# Designing a minibinder for the MD-2-related lipid-recognition domain-containing protein of Plectus sambesii

Target sequence: MFRLALTAALLAVAYSFPAISKATCAYPNNTDTAINFFNCAPDAIQVQTVTVTDDSGASNYPIDLKKPINLNLKSYDSGADYVADLVNVKLYEFTSGWLDSTCSWHGIPTFGMLDGINGCTFADNCPLNHGDLNLDIKLDLTKYAPILALLAGDKAYEIEVHMLDNNPGSSKEEIACVVTQLRFIK

Starting binder: MDFDFDFDEKDDDKAEFNIRMTIILILSGRKEEGKKLLKKYSDEKLKKIRDSFTPDQKEAFDTAIEIINE

Predicted complex (target, then binder):
Amino acid sequence: MFRLALTAALLAVAYSFPAISKATCAYPNNTDTAINFFNCAPDAIQVQTVTVTDDSGASNYPIDLKKPINLNLKSYDSGADYVADLVNVKLYEFTSGWLDSTCSWHGIPTFGMLDGINGCTFADNCPLNHGDLNLDIKLDLTKYAPILALLAGDKAYEIEVHMLDNNPGSSKEEIACVVTQLRFIK
Amino acid sequence: MDFDFDFDEKDDDKAEFNIRMTIILILSGRKEEGKKLLKKYSDEKLKKIRDSFTPDQKEAFDTAIEIINE
């Protein structure tokens, strides 16, 4: 009796269809065709436009992380002049959970290693002066190729950037909060 | 999934960020790739970069080093 029940259960498992293809999440916020961005706090620096180009000035999307990328942020600083800033980065992937087929933003663990980055050297963005502020950030993506393995192919990713005041004597208050949602070429 | 890096050990700005990224790789379970990448840096450079980290980041760095030396 018990062996026949086990045999029937094993046959039912063997008749299971091929491994269920996980439904690919749709690209949120039109990130299949364009960058989406927004300011995530009412901070002193507000980003007005985000443009991504290669070294020839061509706009390419989805973004090829194997090539140099120029990020051009047109912004306005309603606060002080900032001679220095610190940068904190959070990363998310738009995917489904193991037990939940609903697609949502899931945090990619960074173990605190993307906190307290010197914005002056990393982004070559200092000083950050009051008024119209054009932030030109060059990413040498040949030096960041291992992050591609963490970014798991054809999905939408979110990069959440917090900039902190690092003027002498500052309380490290947040001066910018920008979310960028985008798609990379595999 | 090996990635080819062209590390310039003398480019200190790129070295710091690449080491941060390599610690993330190791702690995410990619220890063989991370070990290969850290071997491109001298012990002196690694110590200098580690000494610039916060206490929590030093703990993450040291944990990653333990993992690749097991």
């Amino acid at each position: 009796m018990f062996r026949l029940a086990l045999t029937a259960a094993l046959l039912a498992v063997a008749y299971s269809f091929p491994a269920i293809s996980k439904a690919t999440c749709a690209y949120p916020n039109n990130t299949d065709t364009a960058i989406n961005f927004f300011n995530c706090a009412p901070d002193a620096i507000q980003v007005q436009t985000v443009t991504v180009t290669d070294d020839s000035g061509a706009s390419n999307y989805p973004i090829d992380l194997k090539k140099p990328i120029n990020l051009n942020l047109k912004s306005y600083d309603s606060g002080a002049d900032y001679v220095a800033d610190l940068v904190n980065v959070k990363l998310y992937e738009f995917t489904s959970g193991w037990l939940d087929s609903t697609c949502s933003w899931h945090g990619i663990p960074t173990f605190g290693m993307l906190d307290g980055i010197n914005g002056c050297t990393f982004a070559d963005n200092c000083p950050l002066n009051h008024g119209d502020l054009n932030l030109d950030i060059k990413l040498d993506l040949t030096k960041y190729a291992p992050i591609l393995a963490l970014l798991a192919g054809d999905k939408a990713y979110e990069i959440e950037v917090h900039m902190l005041d690092n003027n002498p004597g500052s309380s490290k208050e947040e001066i910018a909060c920008v979310v960028t949602q985008l798609r990379f070429i595999k | 999934m090996d990635f080819d890096f062209d590390f310039d050990e003398k480019d200190d700005d790129k070295a710091e960020f690449n080491i941060r990224m390599t610690i993330i790789l190791i702690l995410s379970g990619r220890k063989e790739e991370g070990k290969k990448l850290l071997k491109k840096y001298s012990d002196e450079k690694l110590k200098k970069i580690r000494d610039s980290f916060t206490p929590d980041q030093k703990e993450a760095f040291d944990t990653a080093i333990e993992i690749i030396n097991e």

All structures and binding effects described here are predicted by computation, and none has been measured.

## Leu27 to Phe

Q: What does an aromatic ring do at this position in the binder's first helix?

A: Predicted affinity is lower, so the starting binder remains the parent sequence. Leu27 rests against the target's Phe111. Phenylalanine is also hydrophobic, but the mutant cannot be placed reliably on the target, and the old contact does not explain why.

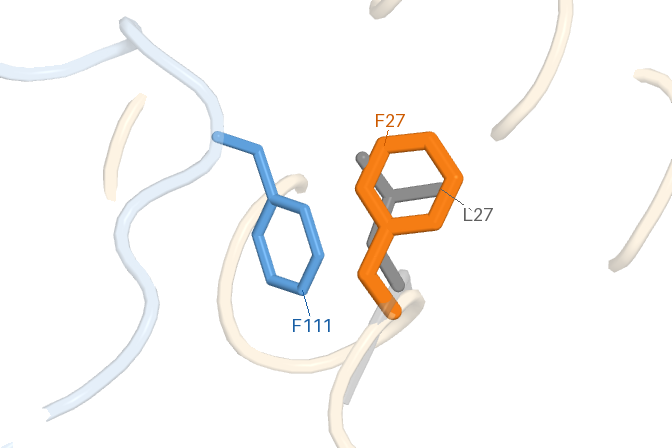
Binder mutation Leu27 to Phe beside target Phe111, with the old side chain gray, the new one orange and target residues blue. Throughout, dashed lines are the polar contacts of just the one model drawn; a bond that most other predictions lack is treated as absent in the text.

## Phe3 to Arg, Phe7 to Val, Asp8 to Glu, Leu37 to Phe

Q: How do three mutations in the binder's opening loop and one in its second helix fare?

A: They give lower predicted affinity and are discarded. Phe3 lies against target Pro146, which Leu37 only grazes, while Phe7 and Asp8 make no lasting contact. A charged arginine may suit proline's nonpolar ring poorly, though no dependable model of the complex emerges to support this.

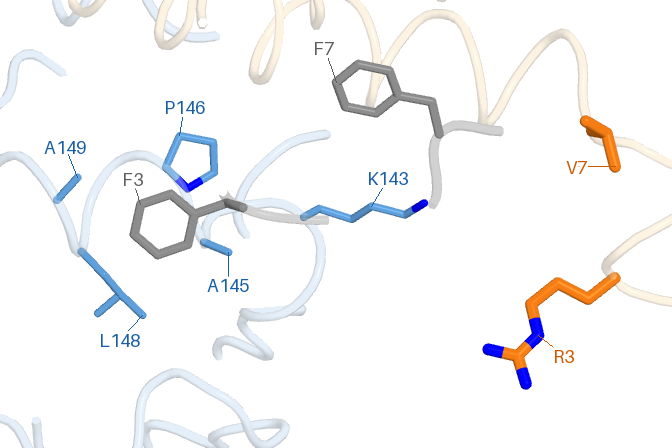
Phe3 to Arg and Phe7 to Val near target Lys143, Ala145 and Pro146.

## Phe3 to Tyr, Asp13 to Glu, Arg20 to Gln, Ile24 to Leu

Q: What if this loop mutation accompanies three in the binder's first helix?

A: Predicted affinity is lower, and the parent sequence stays. Binder Arg20 hydrogen-bonds to the backbone of target Met113 and Asp115, while binder Ile24 nestles against target Thr110, Met113 and Leu114. Glutamine is shorter than arginine, and leucine branches differently from isoleucine. Either could disturb the fit, but the mutant's position is unresolved.

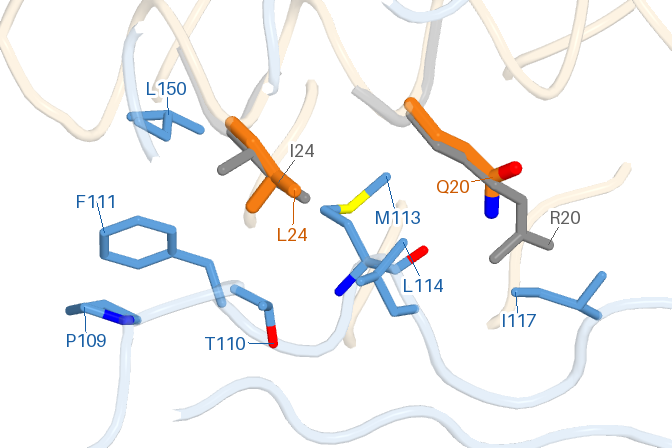
Ile24 to Leu and Arg20 to Gln by target Thr110, Met113 and Leu114.

## Ile24 to Val, Leu25 to Met, Ser28 to Asp, Leu37 to Val

Q: How does the binder respond to these mutations across its first two helices?

A: With lower predicted affinity, so none is kept. Valine removes a carbon from the well-packed position 24. Aspartate puts a charge where Ser28 brushes the target's nonpolar Pro109, Phe111 and Leu150. Both are plausible costs, although the mutant's binding arrangement is uncertain.

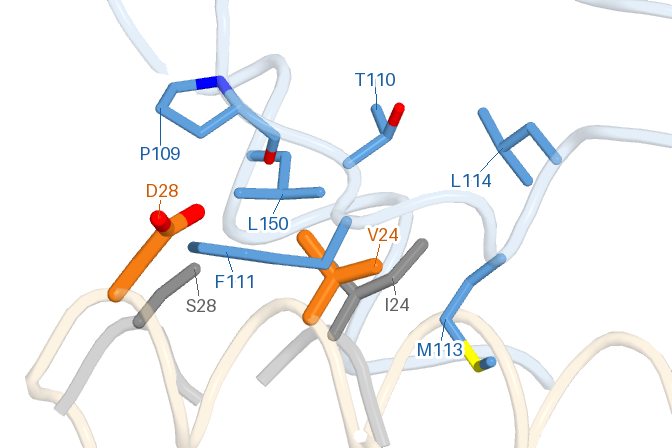
Ile24 to Val and Ser28 to Asp near target Pro109, Phe111, Met113 and Leu150.

## Asp13 to Gly, Phe17 to Ile, Thr54 to Asn, Gln57 to Glu

Q: What follows from mutating the binder's first and fourth helices and a connecting loop?

A: The mutant is set aside with lower predicted affinity and no clear placement. Asp13 touches target Thr121, Phe17 meets target Phe122 and Tyr144, and Gln57 hydrogen-bonds to the backbone of target Gly112 and Asp115. Glycine tends to destabilize helices, isoleucine lacks a ring, and glutamate lacks glutamine's hydrogen-bond donor, so several causes are possible.

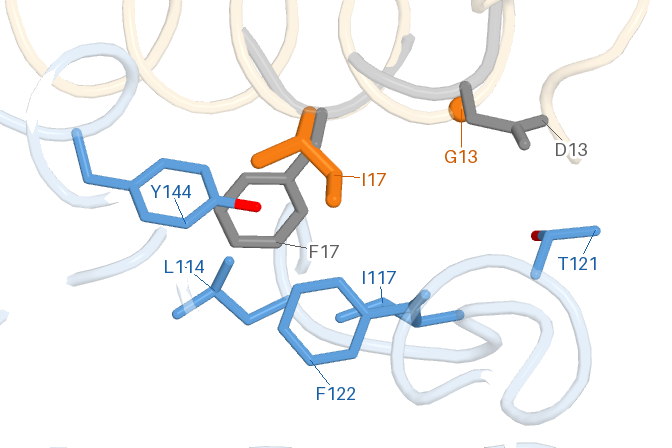
Phe17 to Ile and Asp13 to Gly beside target Thr121, Phe122 and Tyr144.

## Phe5 to Ser, Asp13 to Glu, Arg20 to Lys, Ile23 to Gln

Q: What happens when two hydrophobic binder residues turn polar and two charged ones change shape?

A: Predicted affinity falls, leaving the parent sequence unchanged. Phe5 covers target Lys143 and Tyr144, and Ile23 leans on target Met113. Polar replacements probably weaken that packing, while lysine offers fewer hydrogen-bond donors than arginine. The modelled complex is too doubtful to show new contacts.

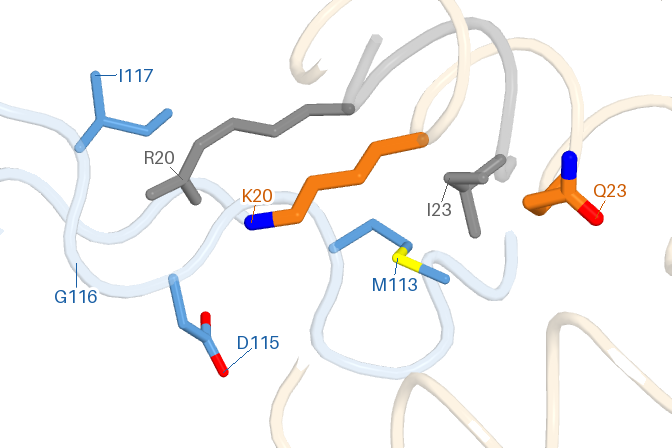
Arg20 to Lys and Ile23 to Gln near target Met113 and Asp115.

## Ser28 to Val

Q: What does a small hydrophobic side chain do here in the binder's first helix?

A: It lowers predicted affinity and is dropped. Serine only skims target Pro109, Phe111 and Leu150, and the valine mutant finds no convincing position. Valine may be too short to gain useful packing, and its branching close to the backbone is unfavorable in helices.

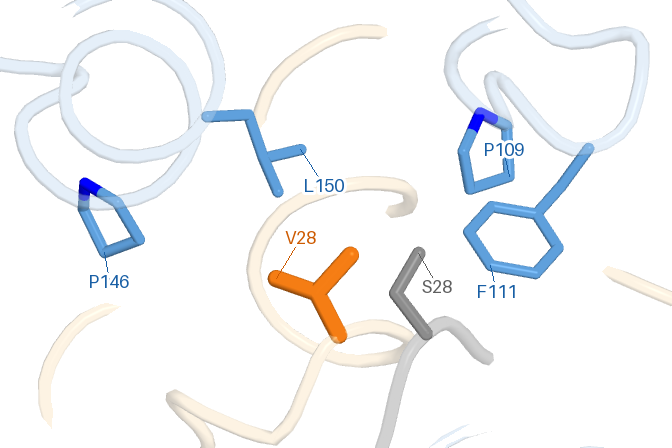
Ser28 to Val facing target Pro109, Phe111 and Leu150.

## Phe5 to Tyr, Arg20 to Lys, Leu25 to His, Phe53 to Ala

Q: How does this combination of binder loop and helix mutations compare with the parent sequence?

A: Its predicted affinity is lower, so it goes no further. Binder Arg20 and Phe53 both press on target Met113. Alanine removes the ring, and lysine may not reproduce arginine's backbone hydrogen bonds. These remain guesses, since the mutant has no trustworthy bound model.

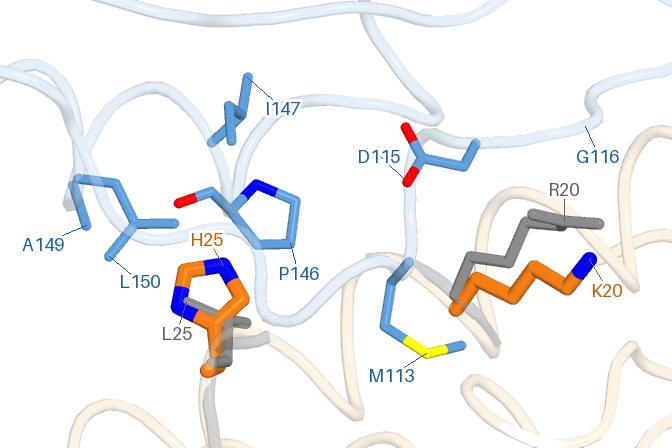
Leu25 to His and Arg20 to Lys near target Met113, Asp115 and Pro146.

## Arg20 to Phe

Q: What is the effect of exchanging this charge in the binder's first helix for a ring?

A: Predicted affinity is much lower, and arginine stays. The mutant does not settle on the target. Phenylalanine could in principle pack against target Met113, but its side chain cannot hydrogen-bond to the backbone there or at Asp115. This lone mutation suggests that arginine's long, polar side chain matters.

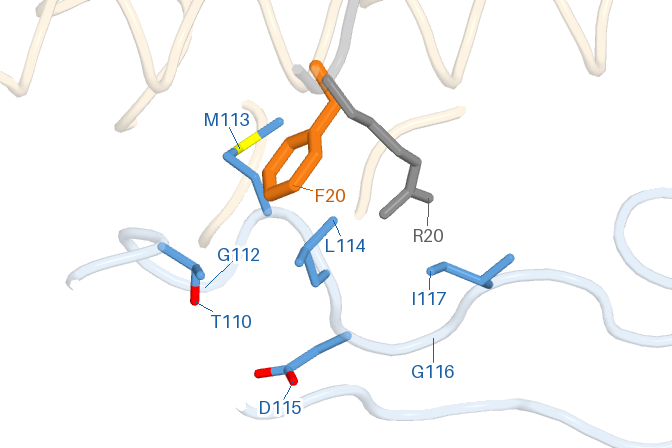
Arg20 to Phe alongside target Met113, Leu114 and Asp115.

## Glu16 to Asp, Leu27 to Phe, Ser28 to Trp, Ala60 to Phe

Q: What do three aromatic residues and a shorter acid do in the binder's first and fourth helices?

A: Predicted affinity is much higher, and all four mutations enter the parent sequence. Where serine hardly reached, Trp28 packs against target Ile108, Phe111, Ile147, Leu150 and Leu151 and hydrogen-bonds to the backbone of Pro109. Binder Phe27 keeps leucine's contact with target Phe111, and binder Phe60 turns alanine's glancing touch there into packing. Position 16 still has no steady contact.

The binder also shifts, gaining hydrogen bonds from its Asp13 to target Asn118 and Thr121, and from its Asn18 to target Tyr144. Large rings probably fill this hydrophobic surface better, but no single mutation can take the credit. Phe27, unfavorable alone, is tolerated in this company.

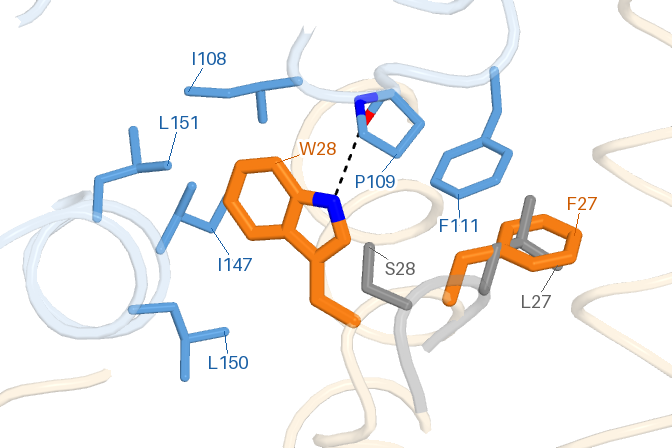
Ser28 to Trp and Leu27 to Phe among target Ile108, Pro109, Phe111, Ile147 and Leu150.

## Ile23 to Val, Phe27 to Ile, Gln57 to Arg, Phe60 to Leu

Q: How do three smaller hydrophobic residues and an arginine affect these same binder helices?

A: The mutant has far lower predicted affinity and is not retained. It loses two rings that flank target Phe111, shortens a side chain touching target Met113, and replaces the glutamine that bonds to the target's backbone. Poorer packing is a reasonable inference, though its bound position is undetermined.

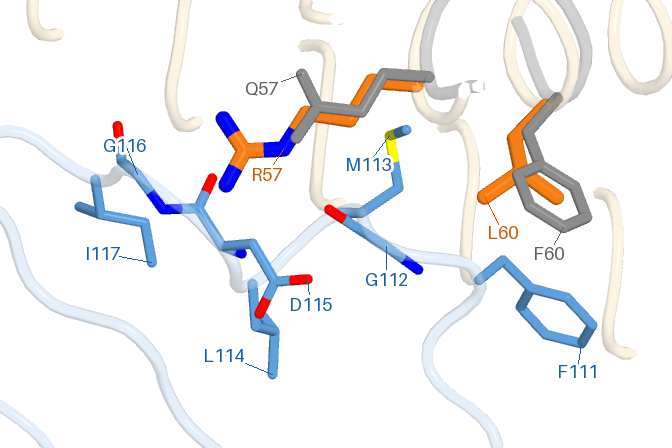
Gln57 to Arg and Phe60 to Leu near target Phe111, Gly112, Met113 and Asp115.

## Asp6 to Ala, Asn18 to Thr, Arg20 to Asn, Phe60 to Tyr

Q: What comes of changing three polar binder residues and adding a hydroxyl to a ring?

A: Predicted affinity is sharply lower, and the parent sequence holds. Alanine cannot keep Asp6's salt bridge to target Lys143, threonine may miss Asn18's bond to target Tyr144, and asparagine is probably too short to replace Arg20. With no credible complex, these costs cannot be separated.

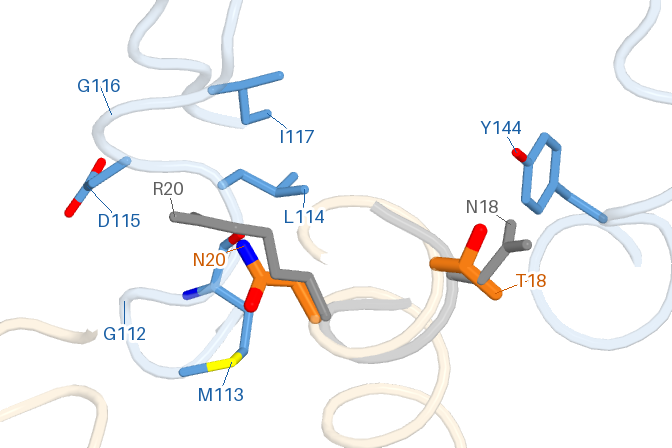
Arg20 to Asn and Asn18 to Thr by target Met113, Asp115 and Tyr144.

## Asp13 to Ser, Phe17 to Ala, Trp28 to Ser, Phe60 to Ala

Q: What happens when four of the binder's helical side chains shrink?

A: Much lower predicted affinity rules the mutant out. Binder Phe17 covers target Ile117, Phe122 and Tyr144, while Trp28 and Phe60 both meet target Phe111. Removing these rings probably strips packing from two patches at once, and the binder has no well-defined placement.

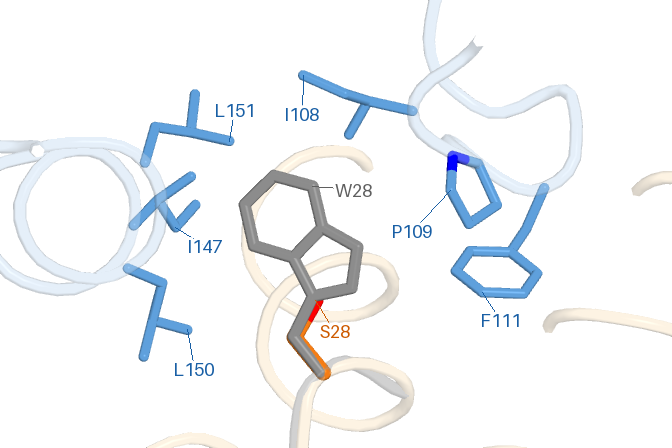
Trp28 to Ser opposite target Ile108, Pro109, Phe111 and Leu150.

## Asp13 to Ser, Trp28 to Ser, Asp51 to Ser, Gln57 to Glu

Q: How do three serines and a glutamate fare in the binder's helices?

A: Predicted affinity is again far lower, and nothing carries forward. Binder Phe17 and Phe60 remain, yet the complex is still uncertain. Asp51 has no regular target contact, so the likelier causes are the loss of Trp28's packing and the hydrogen bonds of Asp13 and Gln57.

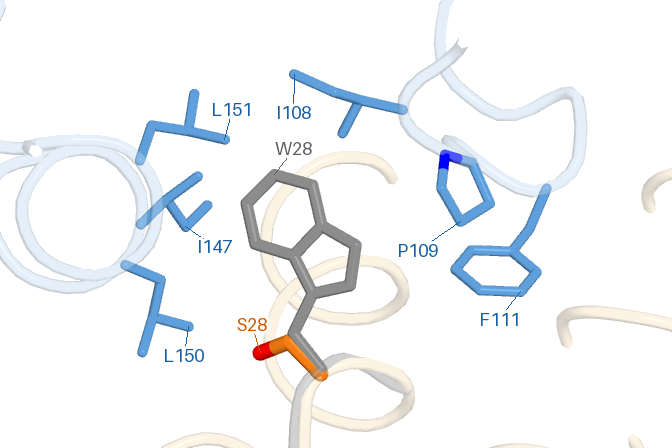
Trp28 to Ser near target Pro109, Phe111, Ile147 and Leu151.

## Trp28 to Ser, Arg30 to Tyr, Leu37 to Lys, Phe60 to Ala

Q: What if the binder loses two helical rings while gaining a loop tyrosine and a lysine?

A: Predicted affinity is much lower, so the set is rejected. The binder shifts, Ser28 and Ala60 only graze target Phe111, and binder Phe53 leaves target Met113. Position 30 moves from target Leu150 to Pro146. Binder Lys37 and Arg20 gain hydrogen bonds to the backbone of target Lys143 and Gly116, respectively, which apparently cannot offset the lost packing.

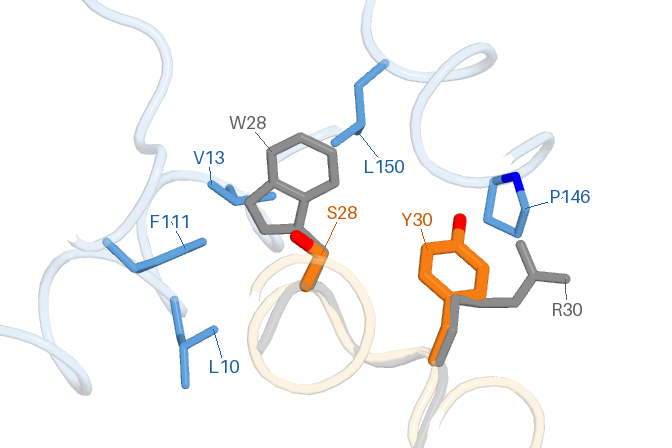
Trp28 to Ser and Arg30 to Tyr with target Phe111, Pro146 and Leu150.

## Arg30 to Tyr

Q: What does this binder loop mutation do by itself?

A: Predicted affinity is higher, and Tyr30 joins the parent sequence. Like arginine, it lies against target Leu150, where an uncharged ring may be the better partner. The gain comes even though binder Asp13 loses its bond to target Asn118 and binder Phe17 leaves target Ile117. The previous mutant's decline therefore probably arises from the mutations accompanying Tyr30.

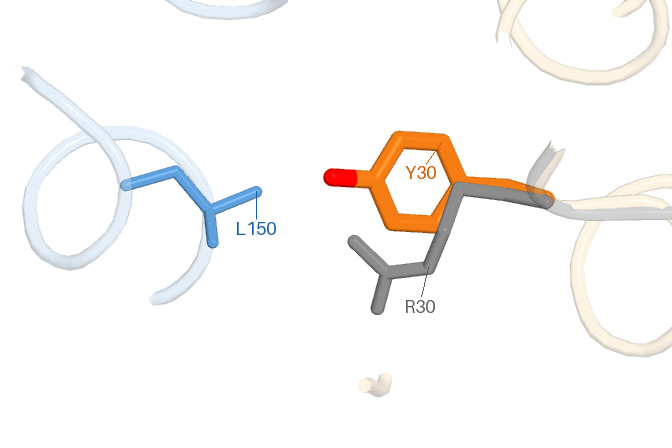
Arg30 to Tyr against target Leu150.

## The resulting design

The best design carries Glu16 to Asp, Leu27 to Phe, Ser28 to Trp, Arg30 to Tyr and Ala60 to Phe. Its predicted affinity is much higher than the starting binder's, and its interface is modelled with confidence.

Final binder: MDFDFDFDEKDDDKADFNIRMTIILIFWGYKEEGKKLLKKYSDEKLKKIRDSFTPDQKEFFDTAIEIINE

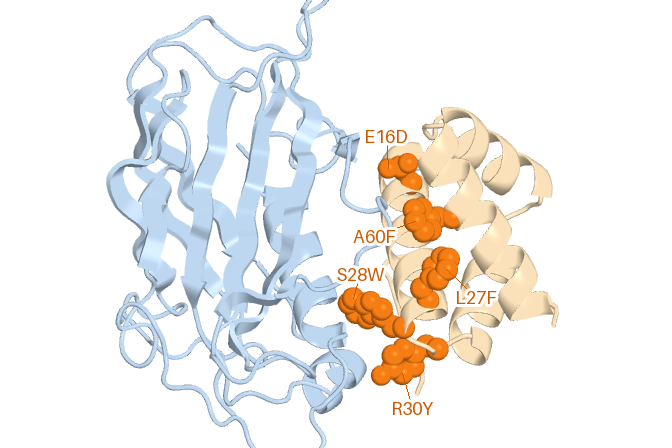
The whole complex, with the target pale blue, the binder pale orange and side chains that differ from the start as orange spheres.

## What this target wants from a binder

The predictions favor aromatic residues at binder positions 27, 28 and 60, together surrounding target Phe111, with Trp28 also bonding to the backbone of target Pro109. They favor tyrosine over arginine at position 30, against target Leu150.

Around target Met113, they favor keeping the binder's hydrophobic Ile23, Ile24 and Phe53, along with Arg20 and Gln57 as hydrogen-bond donors to the nearby backbone. Binder Met1, Phe3, Phe5, Asp13 and Phe17 extend the interface onto target Leu150, Ile147, Tyr144, Thr121 and Phe122, respectively.

The predictions argue against replacing Arg20, shrinking the rings around target Phe111, or putting small or charged residues at position 28. Much of this evidence comes from grouped mutations, so it supports the combination more firmly than any one residue.